# Fitting a nanobody to a helical face of an MmcQ/YjbR protein

How does a binder cover greasy side chains when charged ones lie right beside them? That is the problem posed by our target, an MmcQ/YjbR family DNA-binding protein from Phenylobacterium sp. Its largely helical site mixes leucine and isoleucine with acids, histidines and an arginine, and burying a charge without a partner is costly.

Target sequence: MTSPPPAAVPQASALRAAIQAMPGAGGSPLALPSARGVTLWKVMGRMFAIQTDAPKNQSVILKCDPHLAEILKQQYAGVGHRSHLDRRFWISVTLDADVPLAETQRLVAHSYDLVRAGLTRKQKAELEALAT

Starting nanobody: QVQLQESGGGLVQAGGSLRLSCAASGRDFRIYIMGWFRQAPGKEREFVAAIKWDSGSTYDADSVKGRFAISRDNAKNTVYLQMNSLKPEDTAVYYCAAVVSLSSSSSRTLRIYWGQGTQVTVSS

Co-folded model of the target and the binder:
């Protein structure tokens, strides 16, 4: 019927841009040779995303409400658990697959919000000041 | 803020049917997914069924496949669970869940809201 849309913008770069706009969010590369292409995204020292941008592995690990995670795993082949983190609270999302960019961006924001909710009152106040 | 109100629970004989309803109300939200979870005494809350709001795609737990059917009415912000061929093992409190984005904030934020629950009791 209708032609498929052109190839989507690579999700890895779109996610970096979205994360860099989040108050207090920052990333650092994992400096291990076996972990080339891995970025740890943190807010106030707390990890909320682990992004792998390597040949044949474009993915992000995110904190997620455990019930939402269960729903997403039913909905998407690209959502699973491929990490050492607690499988109840962390999901792995394969990028540029069956999860649309907009939904992946919402999941990144969701992870950031969950981690932010666990910060101290002082840390939360510092972040509010940054968001203006 | 979103409120969820379940209805339709009750006592039913094994083999019987019930239809649960859940209406979402509030302001400044957009539904992404609605669904049902259940919790029997002493057990963890478990997934039953979900429906993606825009597409109408449905997802069912193996334990209820072929017996339960989830549906929605977009205009009423309401999700339904038709439960057929009920078994005593289906006895639980059934919770409506809504995954929403808050339209007054960035559309990147997802929240999950829960209803108060409705009791379903299936007797032998």
């Amino acid at each position: 019927m209708t032609s498929p849309p052109p190839a989507a913008v690579p999700q890895a770069s779109a996610l970096r841009a979205a994360i860099q706009a989040m108050p207090g969010a920052g990333g650092s590369p994992l400096a291990l040779p076996s972990a080339r292409g891995v970025t740890l995204w943190k807010v106030m020292g707390r990890m909320f995303a682990i992004q792998t941008d390597a040949p044949k592995n474009q993915s992000v690990i995110l904190k997620c409400d455990p019930h939402l995670a269960e729903i997403l795993k039913q909905q998407y082949a690209g959502v699973g658990h491929r990490s050492h983190l607690d499988r109840r609270f962390w999901i792995s999302v394969t990028l540029d697959a069956d999860v649309p960019l907009a939904e992946t961006q919402r999941l990144v924001a969701h992870s950031y919000d969950l981690v932010r909710a666990g910060l101290t009152r002082k840390q939360k106040a510092e972040l509010e000041a940054l968001a203006t | 803020q979103v409120q969820l109100q379940e209805s339709g629970g009750g006592l039913v004989q094994a083999g019987g049917s019930l239809r649960l309803s859940c209406a979402a109300s509030g302001r400044d939200f957009r539904i992404y997914i609605m669904g049902w979870f259940r919790q029997a005494p002493g057990k963890e809350r478990e997934f039953v069924a979900a429906i993606k709001w825009d597409s109408g795609s449905t997802y069912d737990a193996d334990s209820v496949k072929g017996r339960f059917a989830i549906s929605r009415d977009n205009a009423k912000n309401t999700v339904y669970l038709q439960m057929n061929s009920l078994k005593p093992e289906d006895t639980a409190v059934y919770y409506c869940a809504a995954v929403v984005s808050l339209s007054s904030s960035s559309s990147r934020t997802l929240r999950i809201y829960w209803g108060q629950g409705t009791q379903v009791t299936v007797s032998s």

Every structure and outcome here is computed, and none is measured. Numbering runs sequentially along each chain, with no antibody scheme.

At the start, the binder's framework residues Phe37, Phe47 and Trp114 cover the target's stretch from His67 to Gln74, while CDR3 reaches the target's Asp65, Leu68, Arg106, His110 and Asp113. Each candidate edits the binder and is compared with the parent sequence, the best design so far.

## Arg108→Gly

Should Arg108→Gly be avoided?

Prediction: Not necessarily; it is neutral. This CDR3 arginine only grazes the target's Gln105, Arg106 and Ala109, so glycine seems to give up little. The parent sequence stays.

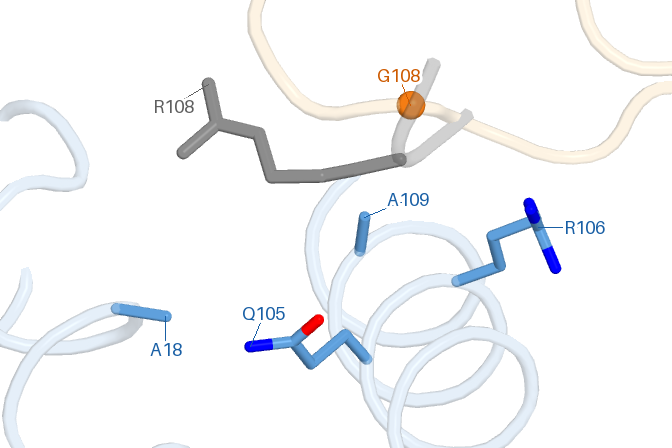
Arg108→Gly near the target's Gln105, Arg106 and Ala109, with the old side chain gray, the new one orange and target residues blue. Only one of the repeated predictions is pictured each time, with dashes for its possible hydrogen bonds; the text counts only contacts that most of the models share.

## Ser107→Thr + Thr109→Ala

Can you tell whether Ser107→Thr + Thr109→Ala damages the interface?

Prediction: No, it likely benefits binding. In CDR3, Thr107 takes over Thr109's hydrogen bond to the target's Asp113 and meets the target's Tyr112, where serine had no steady contact. The new alanine nestles against the target's Ala109 and His110. The binder's Tyr32 also switches its hydrogen bond from the target's Glu103 to Arg106, and binder Leu110 gains a backbone bond to that arginine. The loop may simply sit better, though neither edit can be credited alone. Both enter the parent sequence.

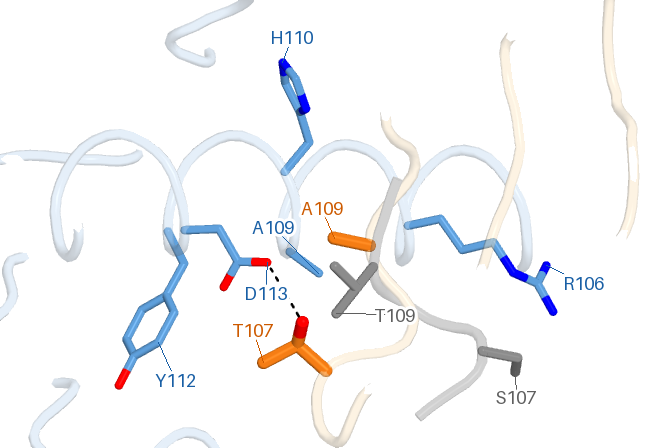
Ser107→Thr + Thr109→Ala beside the target's Ala109, His110, Tyr112 and Asp113.

## Ser104→Tyr

Is binding worse or better with Ser104→Tyr?

Prediction: Neither; it is about unchanged. Neither side chain at this CDR3 position makes steady contact with the target, and serine stays.

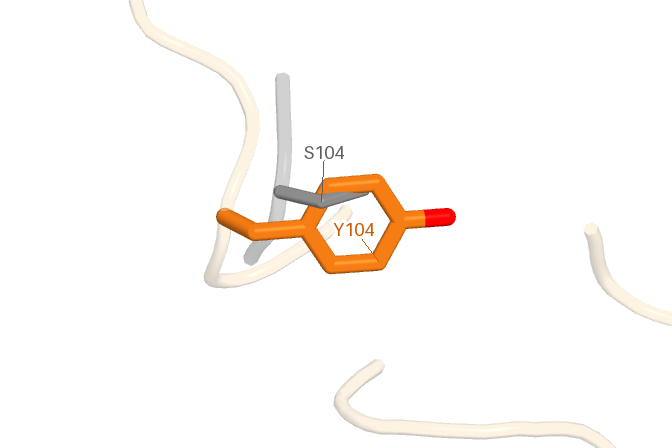
Ser104→Tyr, with no target residue near enough to draw.

## Ser101→Thr + Ser106→Pro

Should Ser101→Thr + Ser106→Pro be avoided?

Prediction: No, it boosts binding. The contacts do not explain why: CDR3 position 101 brushes the target's Arg106 before and after, position 106 makes no steady contact, and binder Leu110 loses its backbone bond to that arginine. Proline and branched threonine may stiffen the loop. Both are carried forward.

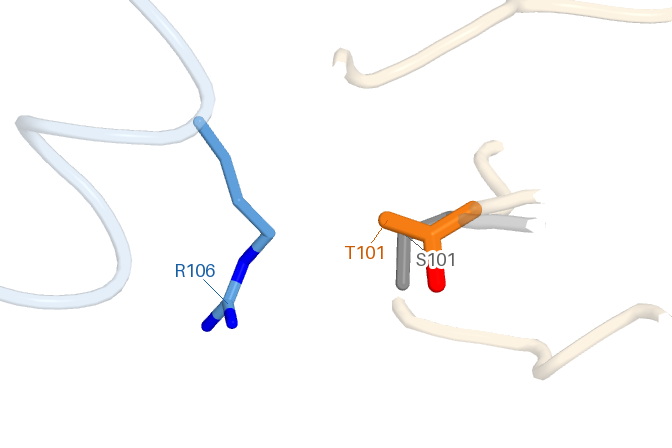
Ser101→Thr beside the target's Arg106.

## Thr107→Ser

Does Thr107→Ser damage the interface?

Prediction: No, binding likely holds. In the current parent sequence, Thr107 only skims the target's Ala109 and Asp113. Serine hydrogen-bonds to that aspartate without a net gain, so threonine stays.

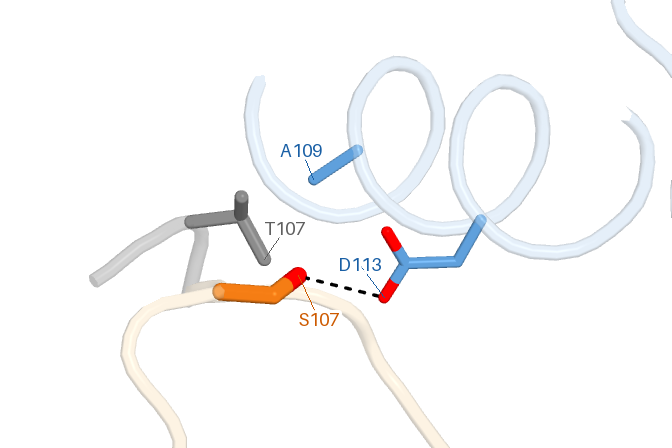
Thr107→Ser beside the target's Ala109 and Asp113.

## Tyr32→Gln + Arg108→Gly

Is binding worse or better with Tyr32→Gln + Arg108→Gly?

Prediction: Neither; it is much the same. In CDR1, glutamine replaces tyrosine's light contact with the target's Glu103 and Arg106 with a hydrogen bond to the arginine. Position 108 remains peripheral, and binder Arg111 loses a salt bridge to the target's Asp113. Gains and losses may cancel, and neither edit is kept.

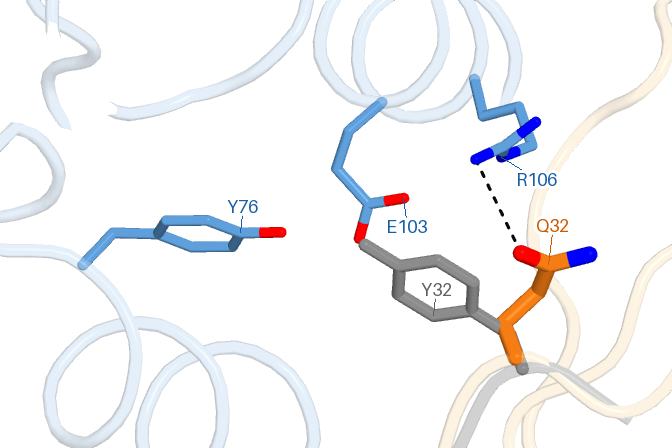
Tyr32→Gln near the target's Tyr76, Glu103 and Arg106.

## Tyr32→Gln + Ala50→Leu

Should Tyr32→Gln + Ala50→Leu be avoided?

Prediction: Yes, binding drops sharply. Gln32 now only grazes the target's Arg106. In CDR2, leucine presses on the target's Ile71 and Gln75, where alanine just reached Ile71. Binder Phe47 loses the target's Ile71, and binder Lys52 loses its hydrogen bond to the target's Tyr76. Since Gln32 was tolerated a moment ago, crowding by leucine is the likelier cause. The pair is dropped.

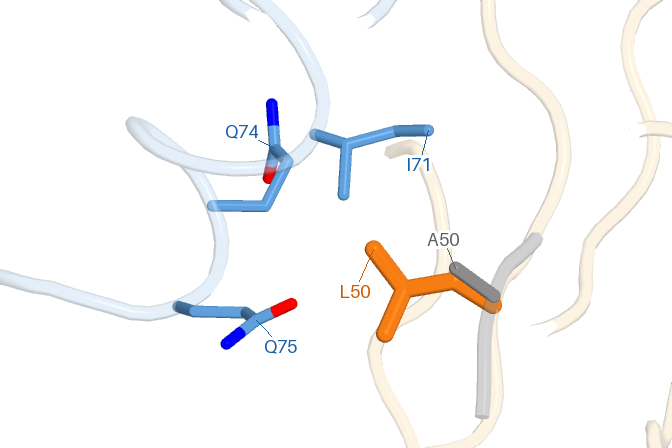
Ala50→Leu beside the target's Ile71, Gln74 and Gln75.

## Thr107→Ile

Can you tell whether Thr107→Ile harms the interface?

Prediction: No, binding likely holds. Isoleucine trades threonine's faint contacts for packing against the target's Ala109 and Tyr112. The position apparently accepts a greasy side chain as well as a hydroxyl. Threonine remains.

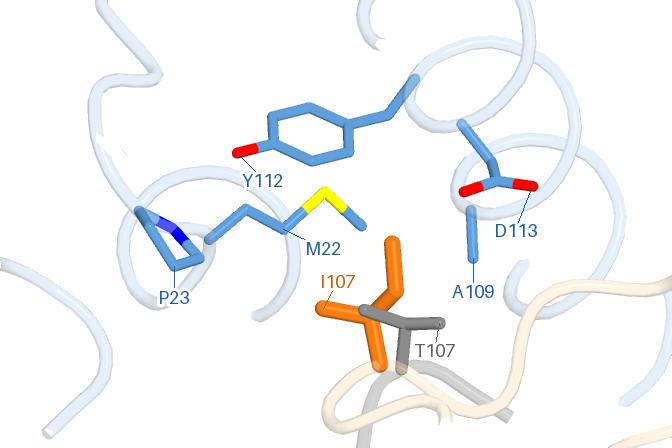
Thr107→Ile near the target's Ala109, Tyr112 and Asp113.

## Tyr32→Glu

Is binding worse or better with Tyr32→Glu?

Prediction: Much worse. Glutamate forms a salt bridge with the target's Arg106, but also sits close to the target's Glu103, which tyrosine merely brushed. Repulsion and the cost of shedding water probably outweigh the bridge. Tyrosine stays.

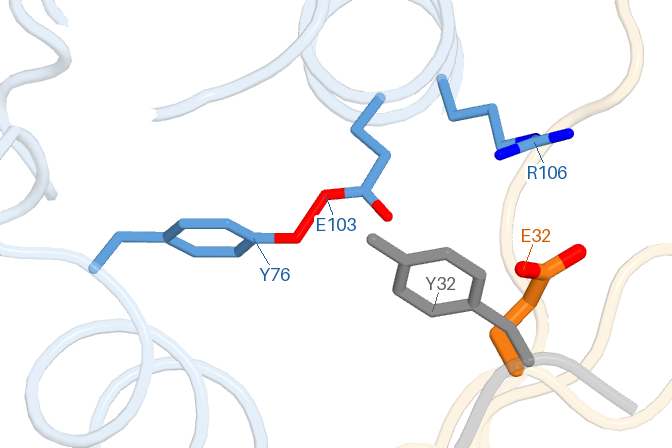
Tyr32→Glu near the target's Glu103 and Arg106.

## Tyr32→Phe

Should Tyr32→Phe be avoided?

Prediction: Not necessarily; it is neutral. Phenylalanine lies against the target's Arg106, which tyrosine touched lightly, suggesting that the hydroxyl is dispensable. The parent sequence is unchanged.

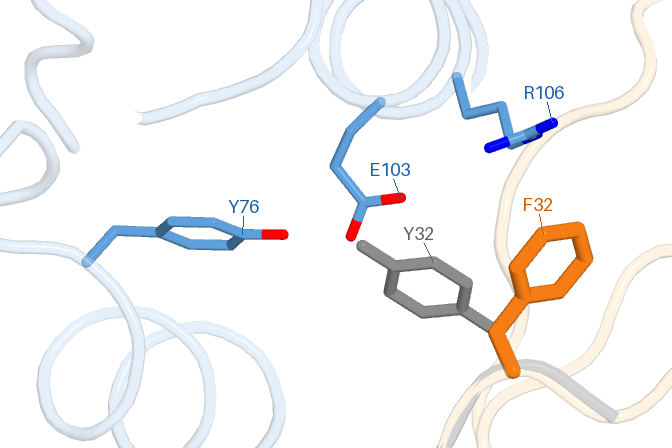
Tyr32→Phe near the target's Tyr76, Glu103 and Arg106.

## Arg108→Tyr + Leu110→Ile

Does Arg108→Tyr + Leu110→Ile damage the interface?

Prediction: Yes, binding likely suffers. Position 108 stays marginal. In CDR3, Leu110 packs against the target's Arg106 and Leu107 and makes a backbone hydrogen bond to the target's His110. Isoleucine touches the target's Leu68, Arg106 and His110, but loses Leu107 and that bond. Binder Arg111 also loses its bridge to the target's Asp113. Branching near the backbone may fit poorly at 110, though that edit is not isolated. Neither is kept.

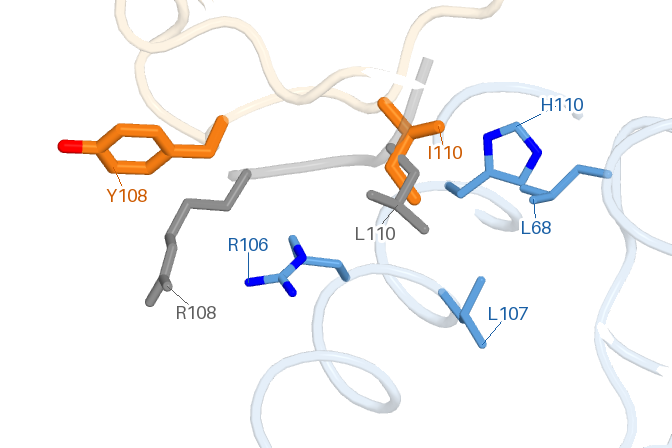
Arg108→Tyr + Leu110→Ile near the target's Leu68, Arg106, Leu107 and His110.

## Leu110→Phe + Ile112→Thr

Is binding worse or better with Leu110→Phe + Ile112→Thr?

Prediction: Far worse. Phenylalanine keeps leucine's contacts and adds the target's Leu68 and Glu103. Nearby in CDR3, Ile112 rests on the target's Asp65, His67 and Leu68, whereas threonine hardly reaches Asp65 and Leu68. Lost nonpolar cover, an oversized ring or both could be responsible. The pair is discarded.

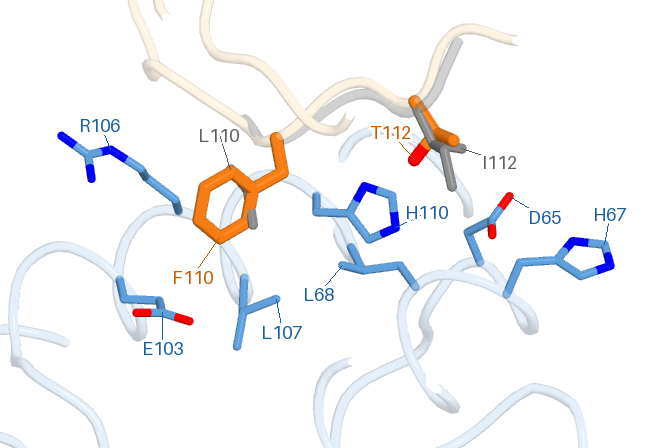
Leu110→Phe + Ile112→Thr near the target's Asp65, His67, Leu68, Arg106 and Leu107.

## Ile33→Pro + Arg108→Tyr

Should Ile33→Pro + Arg108→Tyr be avoided?

Prediction: Not necessarily; the pair is neutral. In CDR1, proline keeps isoleucine's contact with the target's Ile71 and adds Gln75, while position 108 remains at the fringe. Tolerance of Tyr108 here points toward Ile110 as the earlier problem. The parent sequence stands.

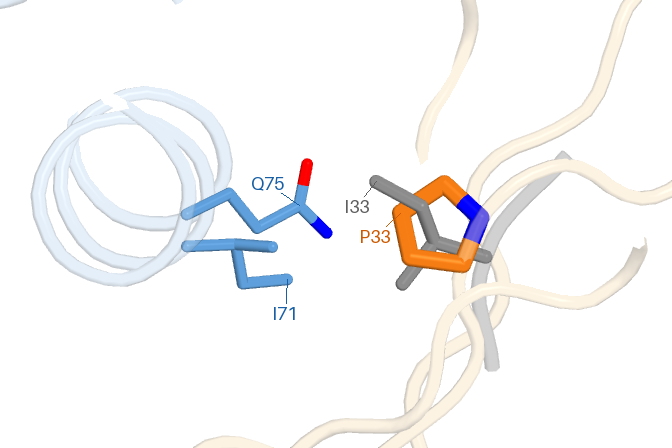
Ile33→Pro beside the target's Ile71 and Gln75.

## Thr101→Ser + Ile112→Asp

Can you tell whether Thr101→Ser + Ile112→Asp damages the interface?

Prediction: Yes, binding likely suffers badly. No reliable bound arrangement emerges, so new contacts cannot be read. Thr101 only brushed the target's Arg106, but aspartate would put a charge where isoleucine covered the target's Leu68, next to its acidic Asp65. That seems the likelier liability. Neither edit is kept.

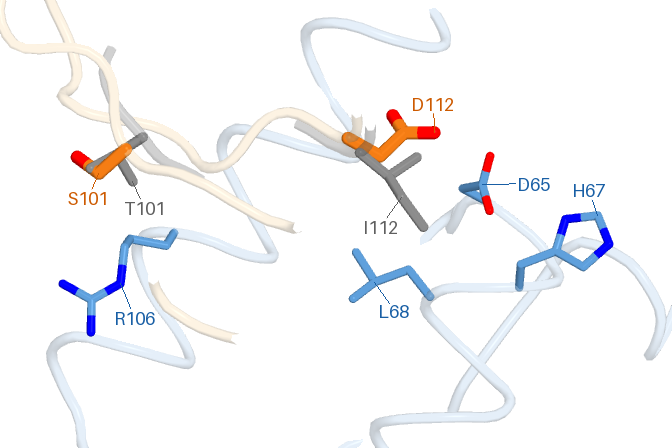
Thr101→Ser + Ile112→Asp, laid onto the parent sequence's pose, near the target's Asp65, His67, Leu68 and Arg106.

## Pro106→Ser + Thr107→Pro

Is binding worse or better with Pro106→Ser + Thr107→Pro?

Prediction: Worse. Position 106 still has no steady contact, and Pro107 loses threonine's light touch on the target's Ala109 and Asp113. Such small contact changes explain little; moving the proline may distort CDR3. The parent sequence stays.

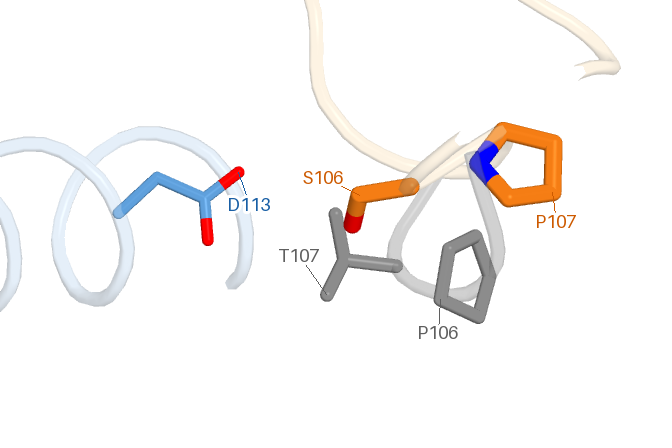
Pro106→Ser + Thr107→Pro near the target's Asp113, with the old binder laid onto the new pose.

## Ile33→Ala

Should Ile33→Ala be avoided?

Prediction: No, it boosts binding. Isoleucine packed against the target's Ile71, while alanine only skims Ile71 and Gln75. Binder Phe47 also loses the target's Ile71, but binder Leu110 regains its backbone bond to the target's Arg106. Less bulk may let the binder settle differently, although compact proline brought no gain in its pairing. Ala33 joins the parent sequence.

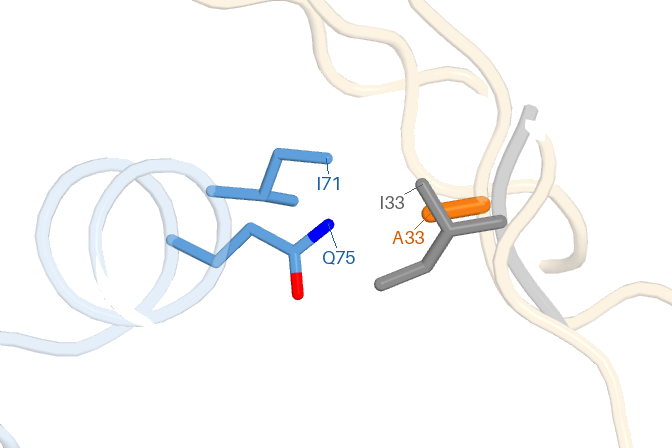
Ile33→Ala beside the target's Ile71 and Gln75.

## Thr107→His + Ile112→Tyr

Does Thr107→His + Ile112→Tyr damage the interface?

Prediction: Yes, binding likely suffers severely, and the complex cannot be modelled with confidence. In the parent sequence, Thr107 hydrogen-bonds to the target's Asp113, and Ile112 covers the target's Asp65, His67 and Leu68. Either ring might be too large for its place. Both edits are dropped.

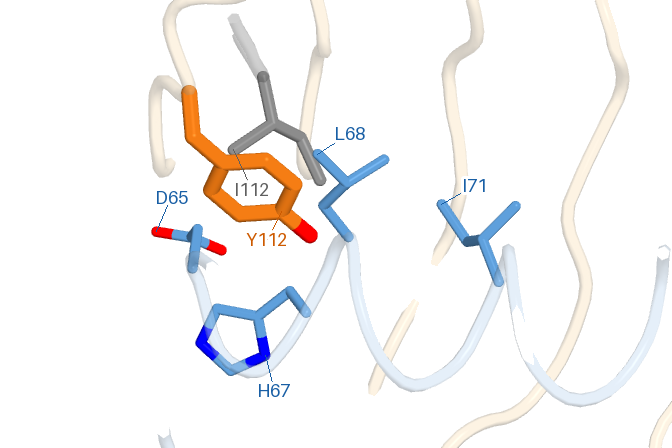
Ile112→Tyr near the target's Asp65, His67, Leu68 and Ile71.

## What this target wants from a binder

The best design carries Ile33→Ala + Ser101→Thr + Ser106→Pro + Ser107→Thr + Thr109→Ala. Its modelled interface is confident, and it is predicted to bind far better than the start.

Final nanobody: QVQLQESGGGLVQAGGSLRLSCAASGRDFRIYAMGWFRQAPGKEREFVAAIKWDSGSTYDADSVKGRFAISRDNAKNTVYLQMNSLKPEDTAVYYCAAVVTLSSSPTRALRIYWGQGTQVTVSS

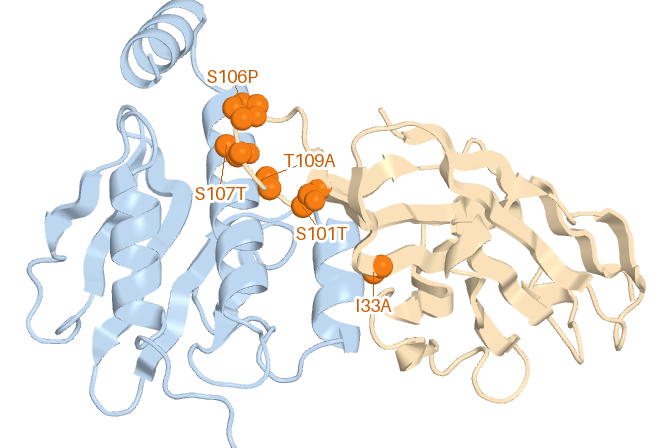
The final complex, with the target pale blue, the binder pale orange and side chains that differ from the start as orange spheres.

In the model, the binder's Phe37, Phe47, Tyr59 and Trp114 cover the target's His67, Glu70, Ile71, Gln74 and Gln75, while binder Val99 meets the target's Leu68 and binder Lys52 bonds to the target's Tyr76. None of these is edited, so their alternatives are unknown.

The predictions favor medium-sized aliphatic side chains in CDR3: Leu110 against the target's Arg106 and Leu107, and Ile112 over the target's Asp65, His67 and Leu68. Every candidate replacing either fares worse, though always with a second edit. They also favor alanine at binder positions 33, 50 and 109, and Thr101 together with Pro106. Binder position 107 accepts threonine, serine or isoleucine, position 32 suits an uncharged side chain, and positions 104 and 108 appear permissive.

The predictions argue against an acid at binder position 32 and, less directly, against an acid at 112, bulk at 50 and shifting the proline to 107. On this surface, an added contact or salt bridge seems to count for little unless its neighbors can accommodate it.